A binder for IcmJ, a type IV secretion system protein from Piscirickettsia, faces a largely helical surface on which hydrocarbon side chains lie among charged and polar ones. The chemical problem is to cover the first kind without leaving the second stripped of water and short of partners.

Target sequence: MLNLCLQANIGNFIKHERRKRNNNFIKLSKKIADKFEYNCSYCGVNCEKWYEIVNADGNYKNNQHSNLVIACKVCSQCLLIDQYDINYSGEDKLIYLPEISQVELNLMMIAMAKLASVDTENSQFNSKENILSVKTLYSSLSERSELLTKACQVDISHPGFLSFIFKENLKNNELLSSIRIIFSLSRVSGFIS

Starting design, a 63-residue minibinder with two helices joined by a loop: DEDKDLFLRAFKVLLRFFDYEIEYRKNVHSHGSGYRDNYDNYKKIEKAFDKFIKSMYYEFLKK

Predicted structure:
């Protein structure tokens, strides 16, 4: 499995989204996904209904088939942080979480989103209680943005700042290796549906 | 089942994370901010963890 590192390379998100609408690329994507048996190259989750094809070297000018790999949409979004700009007003944010990897956080997000989506009429548990427990656990993770703010003495948890954080923190590689992105539960639910 | 594998993997991560989180917040890293004062919140987090695991078991693993 490939190592998942956050990427905010300007222009990659636009190229990625544009090619997804290309009919030839859609056909190629299915062939590539089938070769990988629909298992995410980063987290290993089967993503047959929600996969994307990403460039393994992060260079969207290199579209050789050997550079194209399957990713679940959650891991794919971690490679496309350049989608966020200064005007981003959503709930996705950067957090300080050295204890678990980005892949491990992605697994937790997917599991939380799946439990929160369980149909109330068919559940053995009250769906409000499931949603409350998920929101409480999610909040314990998302509050880690405050640790990032304390370390930097300014709120840099907005995901549009990742490129700036990389540029300004070249001397503090320990901090950079502990930054994760957490996506809103509603976005994760949309990814896996 | 794919959901069973996902939940087993997430369960292992959650166990490791919450062992560290509870111990960290309770005993080692209170720094005079509101962190130490959140001890009762961490018990609420522990209860939410227990609920999540039980719900996960009944909805996805028991089958």
């Amino acid at each position: 499995m490939l190592n998942l590192c956050l990427q905010a390379n300007i222009g990659n998100f636009i190229k990625h989204e544009r090619r997804k609408r290309n009919n030839n690329f859609i056909k190629l994507s299915k062939k590539i996904a089938d070769k990988f048996e629909y298992n995410c190259s980063y987290c290993g989750v089967n993503c047959e209904k929600w996969y994307e094809i990403v460039n393994a070297d992060g260079n969207y000018k290199n579209n050789q088939h050997s550079n194209l790999v399957i990713a679940c949409k959650v891991c794919s979004q971690c490679l496309l942080i350049d989608q966020y700009d200064i005007n981003y007003s959503g709930e996705d944010k950067l957090i300080y979480l050295p204890e678990i990897s980005q892949v491990e956080l992605n697994l937790m997000m997917i599991a939380m989103a799946k439990l929160a989506s369980v149909d109330t009429e068919n559940s053995q548990f009250n769906s409000k209680e499931n949603i409350l427990s998920v929101k409480t656990l999610y909040s314990s993770l998302s509050e880690r943005s405050e640790l990032l703010t304390k370390a930097c003495q300014v709120d840099i948890s907005h995901p549009g700042f990742l490129s700036f954080i990389f540029k300004e923190n070249l001397k503090n590689n320990e901090l950079l290796s502990s930054i994760r992105i957490i996506f809103s539960l509603s976005r994760v639910s949309g990814f896996i549906s | 089942d794919e959901d069973k594998d996902l939940f087993l993997r997430a369960f292992k991560v959650l166990l490791r994370f919450f062992d560290y989180e509870i111990e960290y917040r309770k005993n080692v890293h209170s720094h005079g901010s509101g962190y130490r004062d959140n001890y009762d919140n961490y018990k609420k987090i522990e209860k939410a963890f227990d609920k999540f695991i039980k719900s996960m078991y009944y909805e996805f693993l028991k089958k």

All structures and binding outcomes here are computed, and none is measured. Each trial makes replacements in the binder and is compared with the parent, the best design so far.

## Trial 1: E59D

Binder E59, in helix 2, lies against target L115 and V118 and hydrogen-bonds to S123. The E59D variant has higher predicted affinity than the parent and is carried forward. Aspartate keeps the hydrogen bond but leaves the two nonpolar residues, so it may help by withdrawing a charge from hydrocarbon.

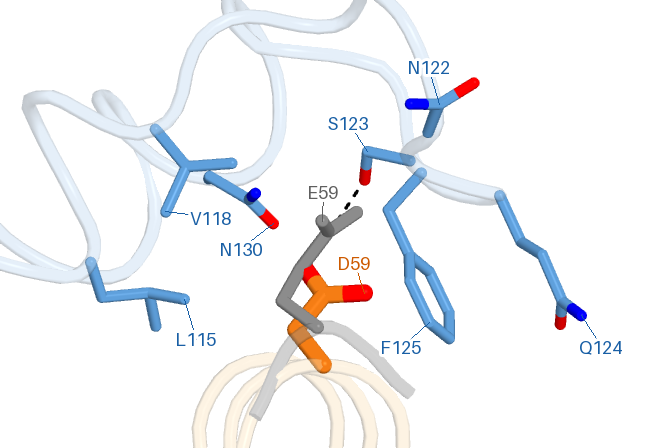
E59D near target L115, V118 and S123, with the old side chain gray, the new one orange and target residues blue. In every panel, a dashed line is a polar contact in that particular model; the text goes by what most predictions agree on, which may be fewer bonds.

## Trial 2: R9Q, L14I, S33A, Y35F

In helix 1, binder R9 hydrogen-bonds to the backbone of target C43 and touches L107, while L14 meets target M108. In the loop, S33 grazes target K150, and Y35 rests on target R144 and L147. With these replacements in place, the binder is predicted to underperform the parent badly. No reliable bound structure emerges, and no single replacement can be blamed.

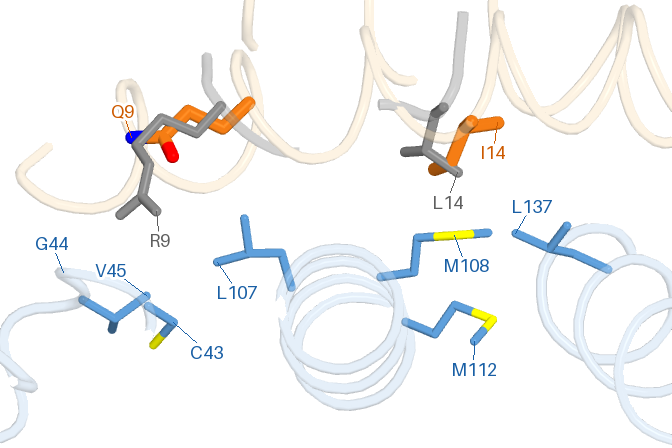
R9Q and L14I near target C43, L107 and M108.

## Trial 3: F7Y, R25P, F49Q, S55A

In helix 1, F7 contacts target A111 and K114, and R25 forms a salt bridge with target E143. In helix 2, F49 touches target L137, while S55 meets target L115 and F125 and hydrogen-bonds to N130. Think of this set as a large downgrade to predicted binding. The binder's placement becomes uncertain. Proline may disrupt the helix, and glutamine may suit a leucine neighbor poorly, but their effects are not separated.

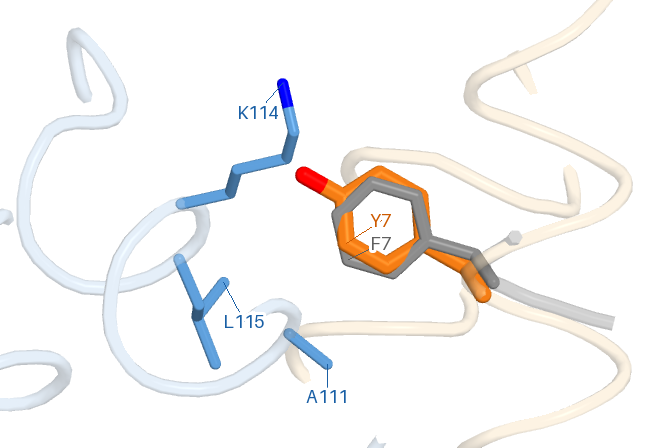
F7Y beside target A111, K114 and L115.

## Trial 4: E2Q, F7R, R9Y, A48V

Binder E2, in helix 1, touches target N46 and lies near the like charge of target E48. F7 contacts target A111 and K114, R9 engages target C43 and L107, and A48, in helix 2, faces target S133, T136 and L137. This combination is a heavy loser in predicted binding. Without a dependable model of the complex, added charge at position 7 and crowding at 48 remain only possible causes.

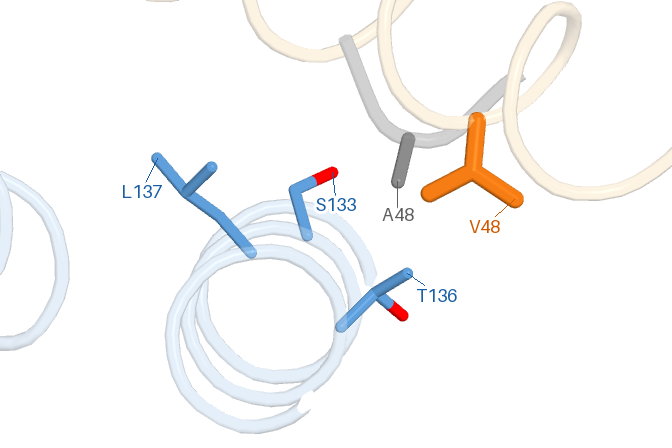
A48V beside target S133, T136 and L137.

## Trial 5: F7Y, F17D, Y35V, F52I

Binder F7 meets target A111 and K114, and Y35 meets target R144 and L147. F17, in helix 1, sits among target L97, E99, I100, L141 and R144, and F52, in helix 2, among target A111, M112, L115, V134 and L137. Predicted binding with these replacements worsens sharply. The new contacts cannot be assigned, though a carboxylate in the largely nonpolar surroundings of position 17 is a plausible liability.

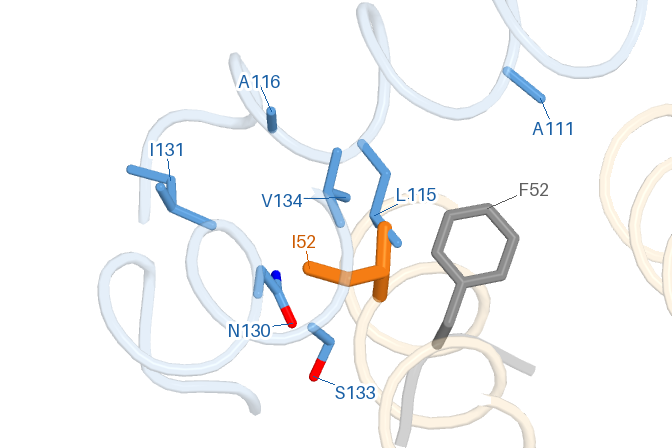
F52I laid onto the parent's pose, near target A111, L115 and V134.

## Trial 6: L6F, F52L

Binder L6, in helix 1, touches target I110 and K114, while F52 contacts target A111, M112, L115, V134 and L137. With L6F and F52L, the binder is expected to bind more tightly, and both join D59 in the parent.

F6 keeps the old contacts and reaches target V45, L107 and A111. L52 gives up target A111 and M112 and adds S133. Elsewhere, binder Y20, K54 and M56 gain contacts, while D3, K51 and S55 lose some. Broader nonpolar coverage by the new ring may explain the gain, although neither replacement is tested alone.

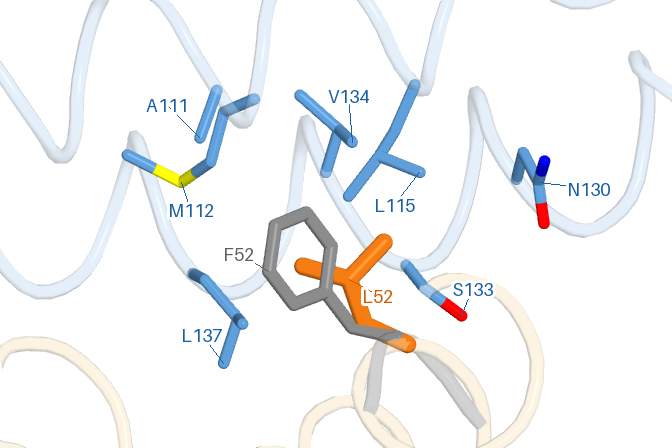
F52L among target L115, S133, V134 and L137.

## Trial 7: R16K

Binder R16, in helix 1, forms a salt bridge with target E104. The predicted affinity of the R16K variant is far lower than the parent's. Lysine keeps the bridge and adds contact with target I100. Binder F18 and A48 lose target L137, while F17 trades target E99 for L137. The local contacts do not explain so large a loss.

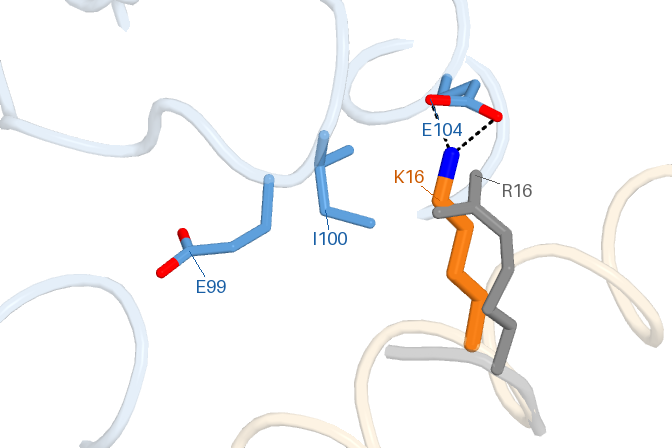
R16K near target E99, I100 and E104.

## Trial 8: F49Y

Binder F49 rests against target L137. With F49Y in place, the binder falls far short of the parent in predicted binding. Tyrosine still touches that leucine, but binder F18 and A48 lose it, and L52 loses target L115. Accommodating the hydroxyl may disturb a closely fitted nonpolar cluster.

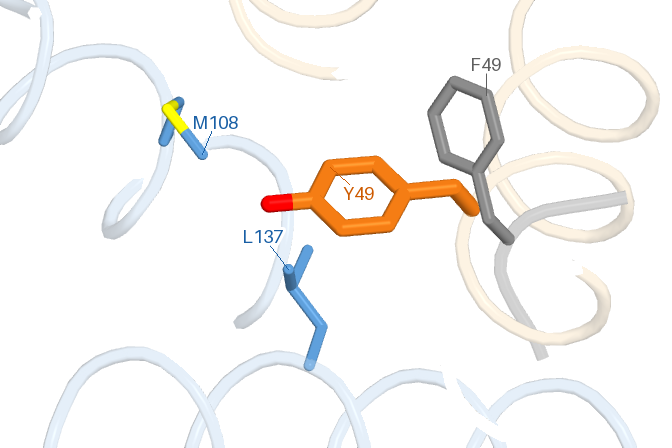
F49Y near target M108 and L137.

## Trial 9: S55V

Binder S55 touches target F125 and hydrogen-bonds to N130. Think of S55V as neutral for predicted binding, so the parent keeps serine. Valine retains the contact with the ring and forfeits the hydrogen bond, which suggests that the bond is worth little or that extra hydrocarbon compensates.

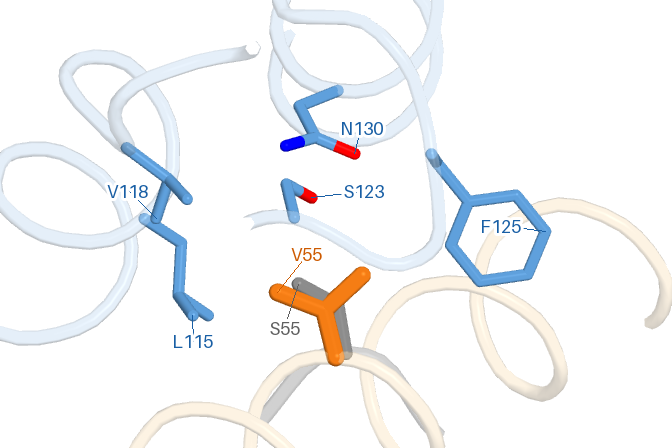
S55V near target L115, F125 and N130.

## Trial 10: F18L, R36A

Binder F18, in helix 1, contacts target L137 and L141, whereas R36, in the loop, has no persistent target partner. The pair loses by a wide margin in predicted binding. Neither new residue holds a target contact, and binder A48 also loses target L137. The missing ring is the likelier cause, though an indirect effect of R36A is possible.

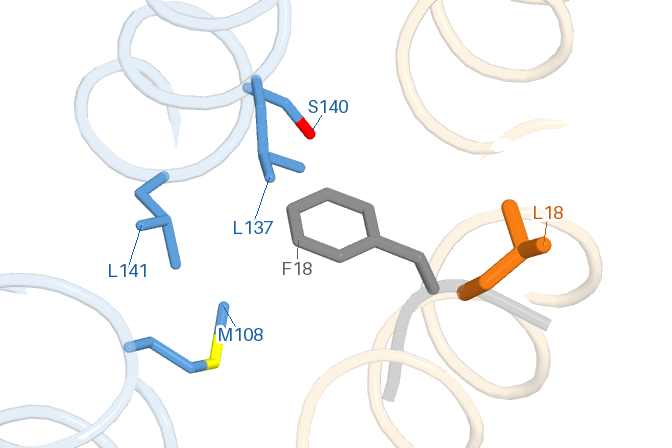
F18L near target M108, L137, S140 and L141.

## Trial 11: E2H, N41K

Binder E2 touches target N46, and N41, in helix 2, only brushes target E143. Modelled binding with E2H and N41K worsens. Histidine keeps the existing contact, lysine forms a salt bridge with target E143, and binder E21 gains a hydrogen bond to target S140. However, F17 loses target L97 and E99, and F18 loses target L137. The polar gains may not repay the lost packing.

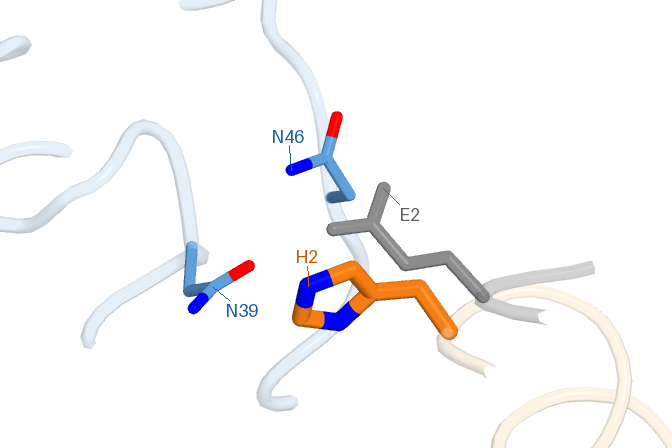
E2H near target N39 and N46.

## Trial 12: R9Y, F17M

Binder R9 engages the backbone of target C43 and touches L107, while F17 contacts target L97, E99, I100, M108, L141 and R144. With R9Y and F17M, the binder is expected to bind much less tightly. No trustworthy bound arrangement is found, and this trial alone cannot divide the cost between the two.

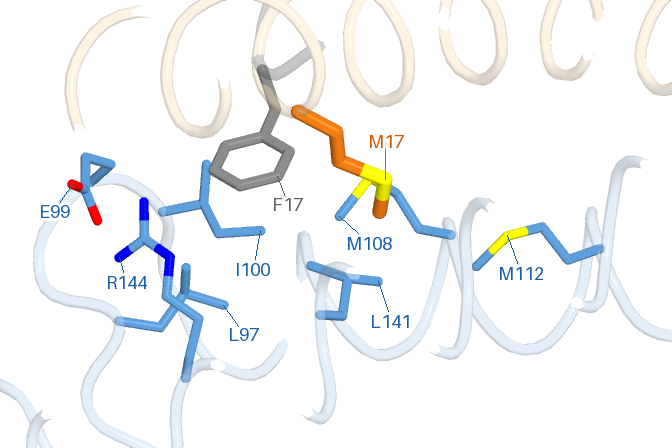
F17M laid onto the parent's pose, near target L97, I100, M108 and L141.

## Trial 13: F17M

Binder F17, in the pocket lined by target L97, E99, I100, M108, L141 and R144, is now replaced alone. The variant's predicted affinity is far lower than the parent's. Methionine keeps only target L97 and I100, and binder F18, K54 and Y58 lose contacts too. A flexible nonpolar chain apparently cannot fill this space as the broad ring does.

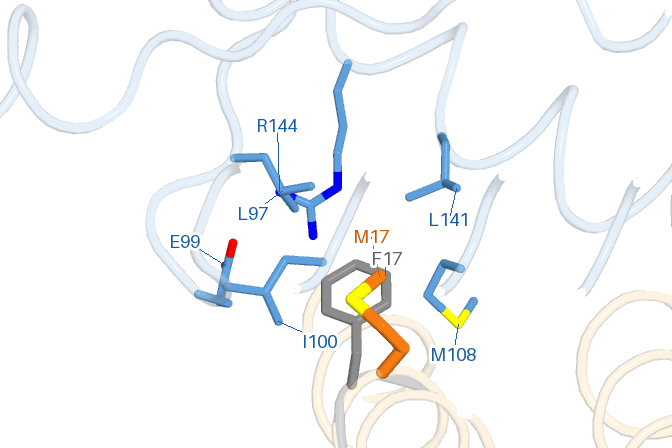
F17M among target L97, I100, M108, L141 and R144.

## Trial 14: R16H, Y20R, Y35W, S55H

Binder R16 pairs with target E104, and Y20, also in helix 1, hydrogen-bonds to target E99. Y35 touches target L147, and S55 engages target F125 and N130. With all four replacements in place, the binder is predicted to roughly match the parent, which is retained. H16, R20 and W35 make no lasting target contact, whereas H55 keeps serine's partners and adds target L115 and V118. Gains may offset losses, or the lost contacts may matter little.

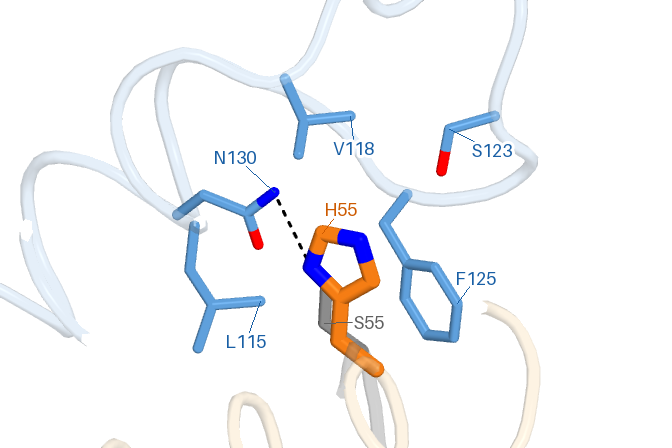
S55H among target L115, V118, F125 and N130.

## Trial 15: E2H, F7W, R16W, S55V

Binder E2 touches target N46, F7 meets target A111 and K114, R16 pairs with target E104, and S55 engages target F125 and N130. Think of this set as an upgrade to predicted binding, with all four replacements carried forward.

H2 stays on target N46, and W7 and V55 both add target L115. W16 exchanges the salt bridge for contact with target E99 and I100, which binder F17 relinquishes. Since S55V alone is neutral and H2 gains no partner, the broad tryptophan rings are plausible contributors, but neither is isolated.

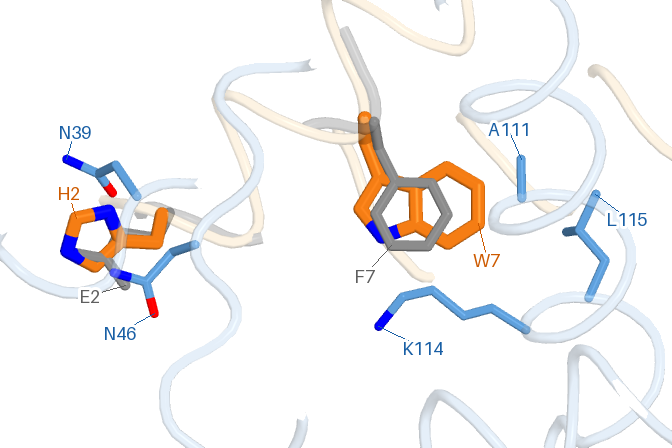
F7W and E2H near target N46, A111, K114 and L115.

## Trial 16: V13I

Binder V13, in helix 1, contacts target E104 and M108. V13I is best called neutral for predicted binding, and valine stays. Isoleucine reaches target L107 as binder R9 loses it, so the contact seems merely to change hands.

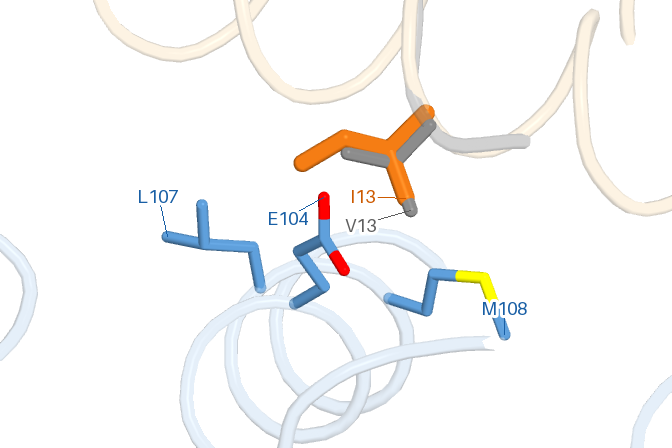
V13I beside target E104, L107 and M108.

## What the target asks of a binder

The best design comes from trial 15 and carries E2H, L6F, F7W, R16W, F52L, S55V and E59D. Its predicted binding is far better than the starting design's, and its interface is modelled with confidence.

Final sequence: DHDKDFWLRAFKVLLWFFDYEIEYRKNVHSHGSGYRDNYDNYKKIEKAFDKLIKVMYYDFLKK

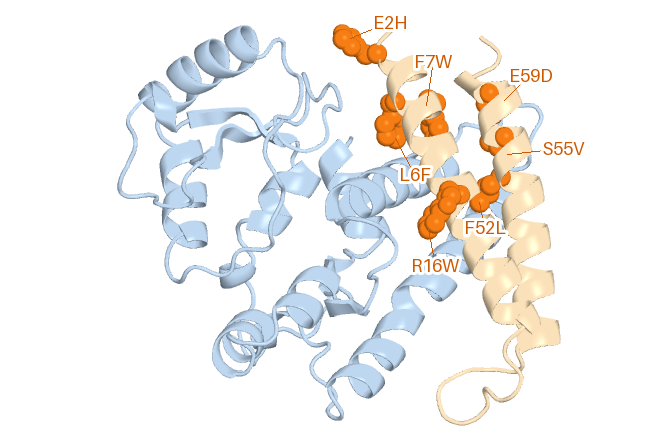
The final complex, with the target pale blue, the binder pale orange and side chains that differ from the start as orange spheres.

The predictions favor phenylalanines at binder positions 17, 18 and 49, covering target L97, M108, L137 and L141. Methionine at 17 and tyrosine at 49 are each very costly, and leucine at 18 probably is too. Within combinations, the predictions also favor large aromatic residues at 6 and 7, against the target helix from L107 to L115, along with tryptophan at 16 and leucine at 52.

Among polar contacts, they favor the shorter aspartate at binder position 59, bonded to target S123. The best design retains R9 against the target backbone and salt bridges from E21 and R25 to target R144 and E143, though none is tested alone. Position 55 accepts serine or valine, and position 13 valine or isoleucine.

The predictions argue against trading aromatic packing for extra polar contacts, and against assuming that a similar side chain is a safe one: lysine at binder position 16 preserves both charge and salt bridge, yet is predicted to bind far worse than arginine.